# Minibinder design against a double zinc ribbon protein

The target is a double zinc ribbon domain-containing protein from the Bacteroidota/Chlorobiota group.

Target sequence: MSAPSFHTPMLRRLREGWRGVLDLLYPARCLACGDRALEPHLPLCTGCLRRLERADAATVTAALHRFEGLAPACTVGVALWRFDKGGVLQQLQHALKYQNRPAYGLPLGRLMAEACTDAGFPTPDVIVPVPLHRRRYLERGYNQSAWLARGLAERLGVPADATVLTRPVATRSQTHLDADARWQNVQDAFAVTTPQAVSGRQVLLVDDVMTTGATAAAALRTLQAAGAAGTAFVALALAR

Starting binder: SALKKLFEAESRVFLNMAKSVMSQLGLDDVYEEFLPLFEKEHAKVVDSQDPQEHREFGEDQFALFEQMVIENTQ

Computed backbone of the complex, before any changes:
Amino acid sequence: MSAPSFHTPMLRRLREGWRGVLDLLYPARCLACGDRALEPHLPLCTGCLRRLERADAATVTAALHRFEGLAPACTVGVALWRFDKGGVLQQLQHALKYQNRPAYGLPLGRLMAEACTDAGFPTPDVIVPVPLHRRRYLERGYNQSAWLARGLAERLGVPADATVLTRPVATRSQTHLDADARWQNVQDAFAVTTPQAVSGRQVLLVDDVMTTGATAAAALRTLQAAGAAGTAFVALALAR
Amino acid sequence: SALKKLFEAESRVFLNMAKSVMSQLGLDDVYEEFLPLFEKEHAKVVDSQDPQEHREFGEDQFALFEQMVIENTQ
Repeated sequence: MSAPSFHTPMLRRLREGWRGVLDLLYPARCLACGDRALEPHLPLCTGCLRRLERADAATVTAALHRFEGLAPACTVGVALWRFDKGGVLQQLQHALKYQNRPAYGLPLGRLMAEACTDAGFPTPDVIVPVPLHRRRYLERGYNQSAWLARGLAERLGVPADATVLTRPVATRSQTHLDADARWQNVQDAFAVTTPQAVSGRQVLLVDDVMTTGATAAAALRTLQAAGAAGTAFVALALAR
Repeated sequence: SALKKLFEAESRVFLNMAKSVMSQLGLDDVYEEFLPLFEKEHAKVVDSQDPQEHREFGEDQFALFEQMVIENTQ
């Protein structure tokens, strides 16, 4: 159930006003190079943005289609950029993960929305971030994918719901016997708490980094099993 | 230092606004949860000589404040 918040316009105006205060006190600089010539509302200057390598449009979808139990006709994916060891994207990821800068997720999520549109994704009904394991969330205090989802939601004009998908504490963290048993446990790592939020709907799953796609595939499979009419996946970065 | 005084003054202005907004929305208990999170992160950057760390802190704390209001008013 998604009731519109009648406080959203007030919060947006407060955010714009507070950003104005911060701009006066601490003029913005590019996260990667320190230049003052920023694009509006982005943590990077134009030059650093141009150095980022776009991910190949079909690579994510192909990787997802290799996993059993996903319906290929209902599964598409994209990543915005290729991970660049030692480069600008690694600096962004470091800021998001280790320097407690979750608000950078908002402008990055808006760019990811453009990647979804450029890839021809169906318009989502709901945006769902990949959840952190409960233990990891308690250690870190925030979920980076939830902040990206919020930026996507603002740009696409559709709701983000971080409560739809969970990683239950009771997932099998038993003795690590072999890789096949671990892969089966990853398949069962997620649960949908509110099937009505996904049943019959187009769902966009969001994460910050994709490597093999196993985590994304497990989450997408869970959404499809809950009755999603279609699923799509977007990542900020594809790491190889 | 002048940068530290500026950051502490700016932080006080933000906390007064956050407390006022949350109180008007009936979220005083949410503010009491927010404040220790704010203070924990504030302590990490209060002595920083890099204004960008203060800016980034301000952006992050507003985003957390906004998220907590949204989560408790939907």

All structures and binding changes described here were computed, and none was measured.

## Helices 1 and 3 around the target's Trp18 and Tyr26

Round 1 tried E10L/E53S/F62K, which was predicted to weaken binding greatly, so the starting design remained the reference. The binder's Glu10 had hydrogen-bonded to target Tyr26, Phe62 had rested on target Leu14, Arg15 and Trp18, and Glu53 had only grazed the target. The variant could not be placed reliably. A lysine beside the positive Arg15 may have hurt, as may the loss of Glu10's hydrogen bond, but the swaps could not be separated.

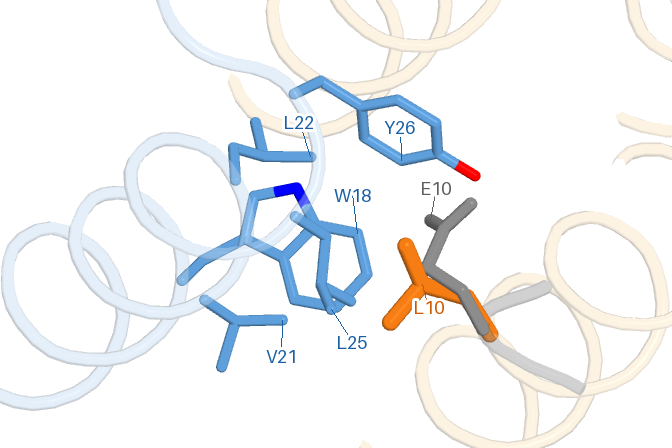
E10L near target Trp18, Leu25 and Tyr26, with the old side chain in gray, the new one in orange and target residues in blue. The close-ups each come from a single predicted structure, whose polar contacts are dashed; some don't hold up in repeat predictions, and the text doesn't count them.

In round 2, V21E/R55E/D60N was predicted to weaken binding sharply and was dropped. The binder's Val21 had been peripheral, but Arg55 had formed a salt bridge with target Asp23, and Asp60 had hydrogen-bonded to the backbone of target Ala103. No dependable bound structure emerged. Putting a glutamate next to the acidic Asp23 was a plausible cause, though it was not tested alone.

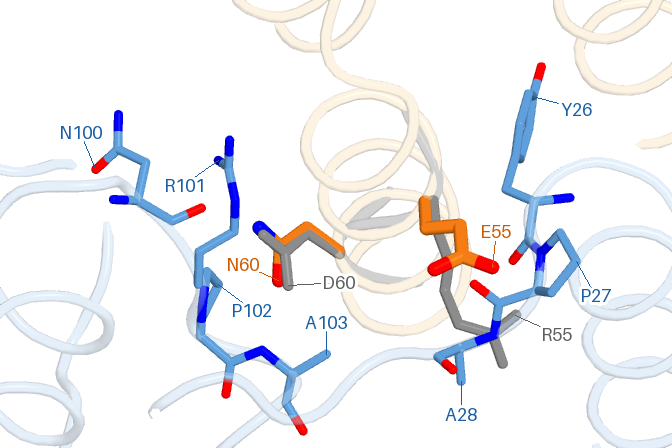
R55E/D60N laid onto the earlier design's pose, with target Tyr26 to Ala28 and Asn100 to Ala103.

F7R, in round 3, left predicted binding about the same and was not kept. Both phenylalanine and arginine only brushed target Tyr26, which probably explains why such different side chains were interchangeable at this edge of helix 1.

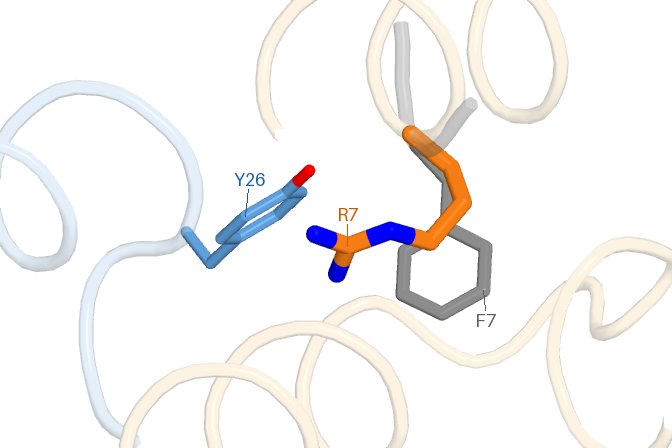
F7R beside target Tyr26.

## The middle and end of helix 3

Round 4 introduced E59L, which was predicted to strengthen binding and became the reference. Glu59, midway along the binder's helix 3, had formed a salt bridge with target Arg19. Leucine instead lay against Arg19 and the neighboring Leu22, while a few hydrogen bonds elsewhere disappeared. An arginine has a hydrocarbon stem as well as a charged tip, and this spot apparently suited a nonpolar side chain better than a countercharge.

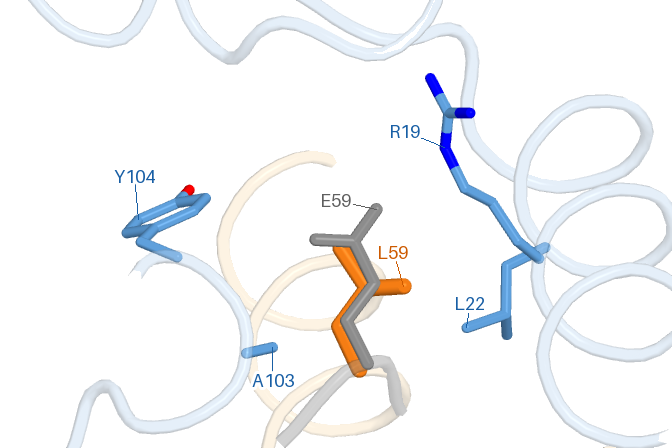
E59L among target Arg19, Leu22, Ala103 and Tyr104.

With F62V in round 5, binding was predicted to strengthen, and the swap joined Leu59 in the reference. The binder's Phe62 had reached target Leu14, Arg15 and Trp18, whereas valine gave up Leu14. The contacts alone did not explain the gain. Possibly a compact nonpolar group let helix 3 settle more easily than the bulky ring had.

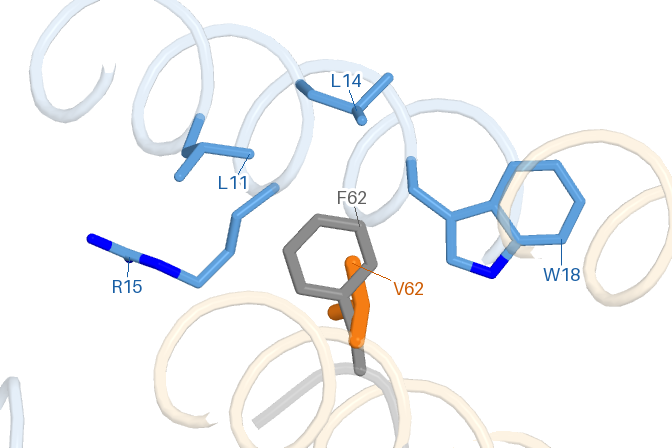
F62V facing target Leu11, Leu14, Arg15 and Trp18.

Round 6, I70L, made no real difference to predicted binding, and the reference kept isoleucine. Near the end of helix 3, Ile70 had leaned on target Leu11, and leucine also reached His7 and Thr8. Touching more of the target was evidently not enough to help.

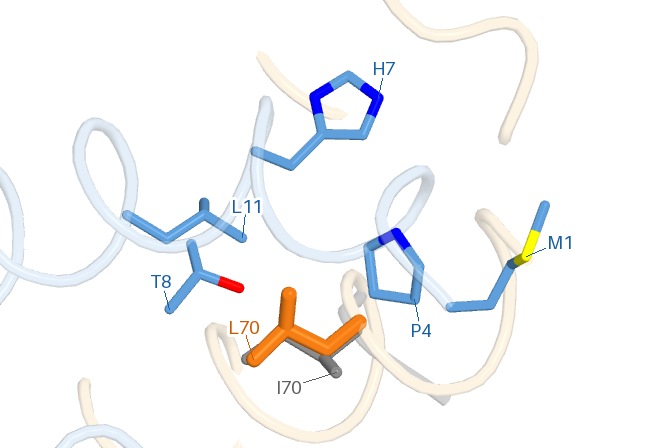
I70L near target His7, Thr8 and Leu11.

## The flanks of the interface and the binder's outer surface

Round 7 combined E10V/R55V/Q74F and was predicted to weaken binding severely, leaving the reference unchanged. The binder's Glu10 had lain against target Leu25 and Tyr26, while the terminal Gln74 had hardly met the target. Arg55 had paired with target Asp23 and hydrogen-bonded to the backbone of Tyr26, neither of which a valine side chain can do. The variant had no trustworthy pose. As in round 2, losing Arg55 was a likely contributor, but other swaps came with it.

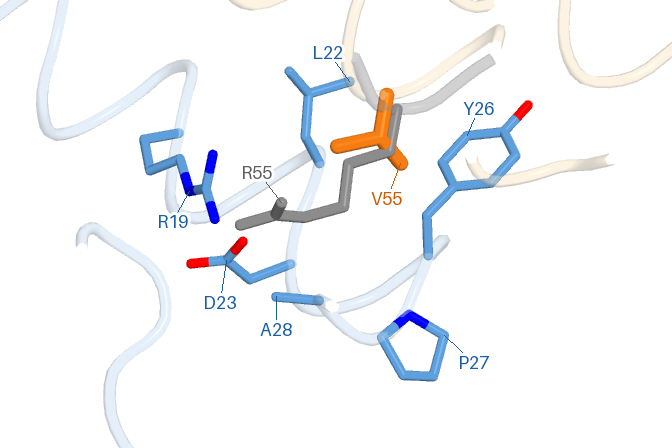
R55V among target Arg19, Leu22, Asp23 and Tyr26 to Ala28.

F7S/F14W/D60E, in round 8, was predicted to weaken binding and was set aside. On the binder, position 7 stayed marginal and Trp14 met target Trp18 as Phe14 had. The clearest change was at position 60, where aspartate had made a salt bridge with target Arg101 and a hydrogen bond to the Ala103 backbone. Glutamate lost both and bonded to the Arg101 backbone instead. Its extra carbon may have misplaced the charge, although the helix 1 swaps could also have contributed.

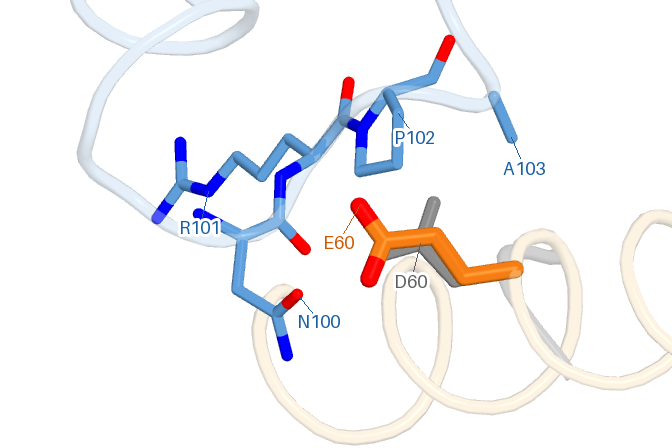
D60E beside target Asn100, Arg101, Pro102 and Ala103.

Predicted binding held steady with E33I in round 9, and the swap was not adopted. Neither residue at this position in the binder's helix 2 made lasting contact with the target, so the added nonpolar surface presumably had nothing to cover.

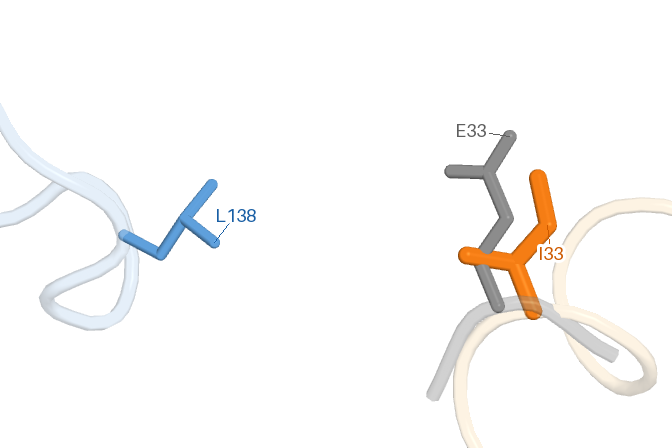
E33I with target Leu138.

Round 10 tested L59M, with essentially no effect on predicted binding, and leucine stayed. The binder's Leu59 had sat against target Arg19 and Leu22, while methionine only skimmed Leu22, Ala103 and Tyr104. Since the looser fit did as well, the gain in round 4 may have owed more to replacing the glutamate with a nonpolar chain than to leucine's exact packing.

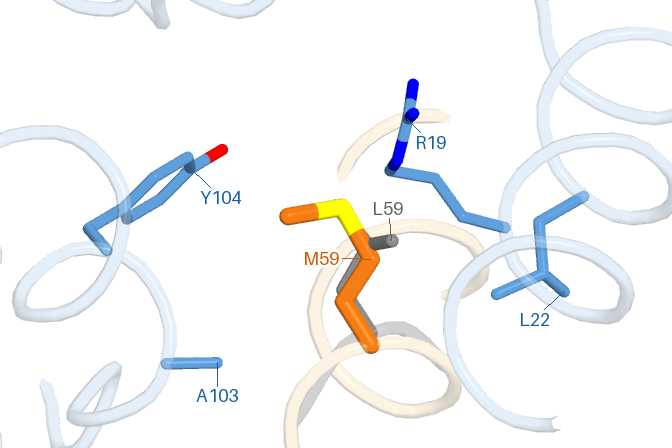
L59M among target Arg19, Leu22, Ala103 and Tyr104.

For H54Q in round 11, predicted binding was comparable to that of the reference, which kept histidine. Both side chains lay against target Tyr26 from the start of helix 3, suggesting that this contact did not need a ring.

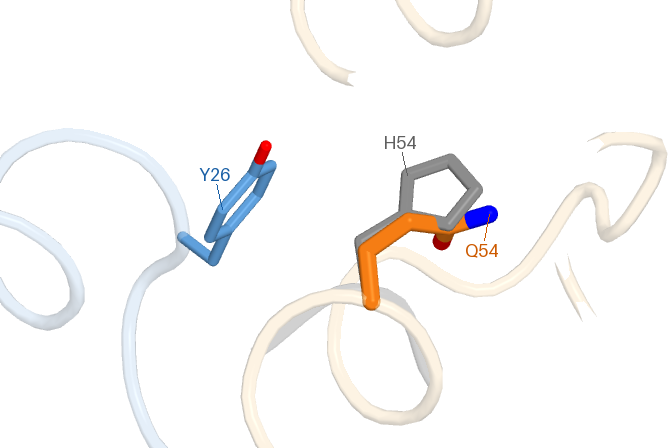
H54Q beside target Tyr26.

V46E, in round 12, was predicted neither to strengthen nor to weaken binding appreciably and was not carried forward. This binder loop position had no steady contact with the target before or after, so the new charge probably just faced solvent.

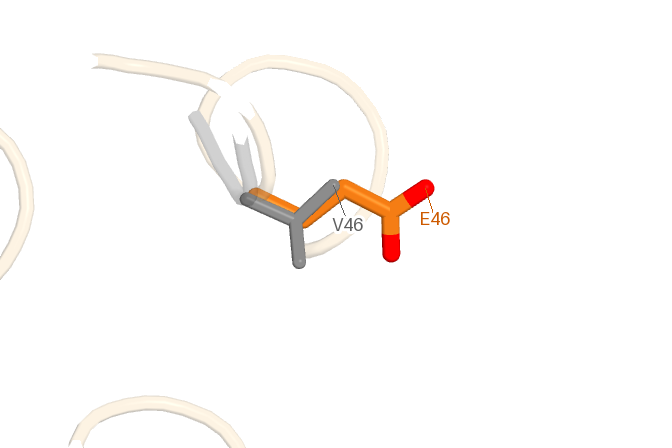
V46E, with no target residue close enough to be drawn.

## Helix 3 against the target's Trp147 and Arg150

Round 13 brought A63V/M68R/V69L, which was predicted to strengthen binding, and all three swaps entered the reference. The binder's Ala63 had touched target Trp147. Valine added Pro102 and Leu106, and the adjacent binder residue Leu64 also came against Pro102. Position 68 remained off the interface, and Leu69 met target Leu11 as Val69 had. Better filling of the nonpolar patch at position 63 was the likeliest explanation, but no variant isolated it.

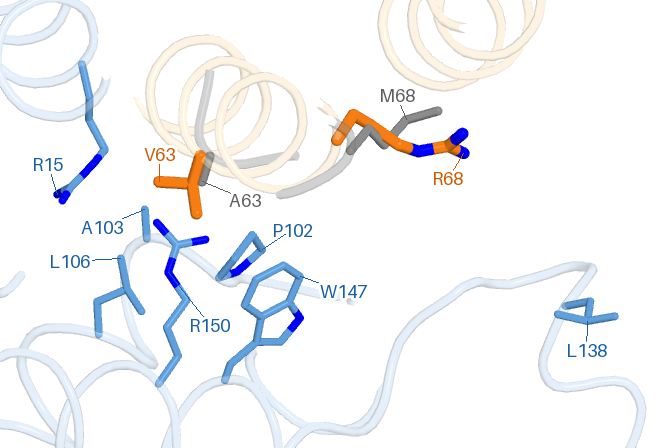
A63V/M68R with target Pro102, Leu106, Trp147 and nearby residues.

In round 14, V63L was predicted to weaken binding, so valine was retained. Leucine kept the contacts with target Leu106 and Trp147 but lost Pro102 and reached toward Arg15 and Ala103. The longer side chain was probably a poorer match for a shallow space that suited valine.

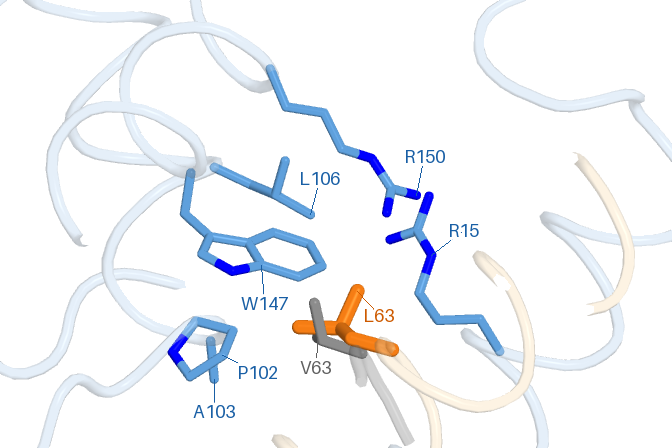
V63L among target Arg15, Pro102, Ala103, Leu106, Trp147 and Arg150.

A large drop in binding was predicted for F14Y/P51D/E66K in round 15, and it was discarded. The binder's Phe14 had rested on target Trp18, Pro51 had grazed Tyr26, and Glu66 had formed salt bridges with Arg15 and Arg150. The variant's placement was too uncertain to show new contacts. Lysine would be expected to repel those arginines, making E66K the leading suspect, though the other swaps could not be cleared.

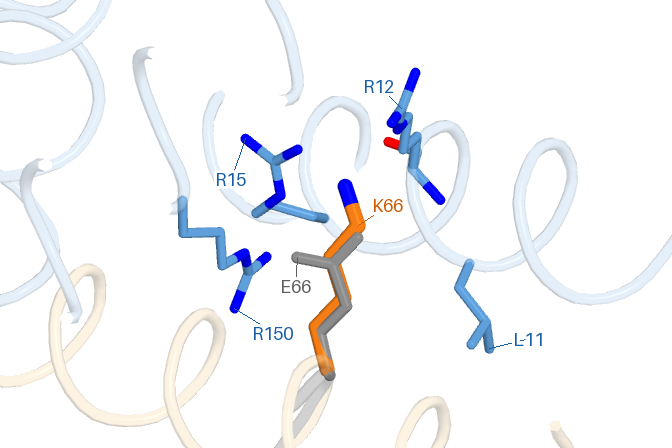
E66K laid onto the earlier design's pose, with target Leu11, Arg12, Arg15 and Arg150.

E66D, in round 16, left predicted binding much as it was, and the reference kept glutamate. Aspartate preserved the salt bridges with target Arg15 and Arg150. It no longer lay along Arg15, but it also sat farther from the like charge of target Glu154. Negative charge seemed to matter more here than length.

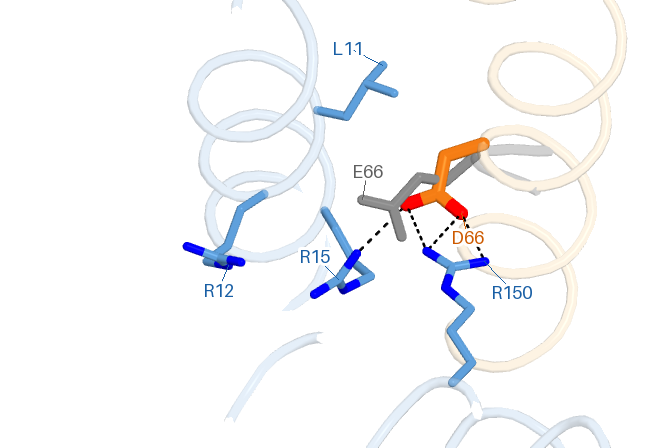
E66D near target Leu11, Arg12, Arg15 and Arg150.

## What the target wants from a binder

The best design overall was the reference from round 13, carrying E59L/F62V/A63V/M68R/V69L. It was predicted to bind far more strongly than the start, with a confidently modelled interface.

Final binder: SALKKLFEAESRVFLNMAKSVMSQLGLDDVYEEFLPLFEKEHAKVVDSQDPQEHREFGLDQVVLFEQRLIENTQ

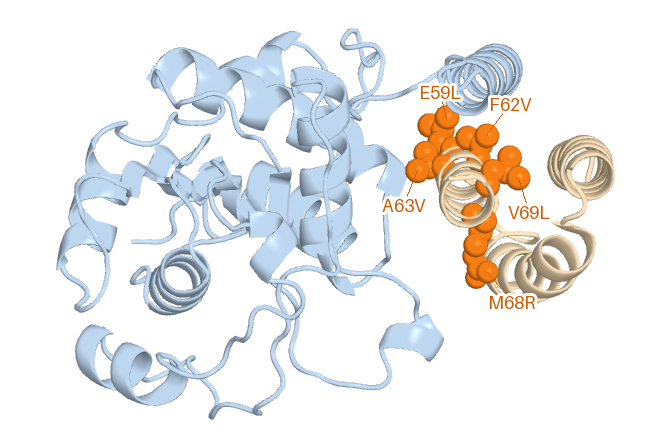
The final complex, with the target in pale blue, the binder in pale orange and side chains that differ from the start as orange spheres.

The predictions favored an interface carried by the binder's helix 3, with modestly sized nonpolar side chains along its middle. That meant leucine or methionine at 59 near target Leu22, valine rather than phenylalanine at 62 against Arg15 and Trp18, and valine rather than leucine at 63 against Pro102, Leu106 and Trp147. From helix 1, the binder's Val13 and Phe14 also covered target Trp18.

Around that core, the favored designs kept complementary charges: Arg55 for target Asp23, Asp60 for target Arg101 and the Ala103 backbone, and either acid at 66 for target Arg15 and Arg150. Variants that disturbed these pairings were predicted to bind more weakly, though each carried other swaps too. The predictions therefore argued against removing or reversing those charges and against extra bulk at 62 or 63, while the single swaps tried at binder positions 7, 33, 46, 54 and 70 offered no gain.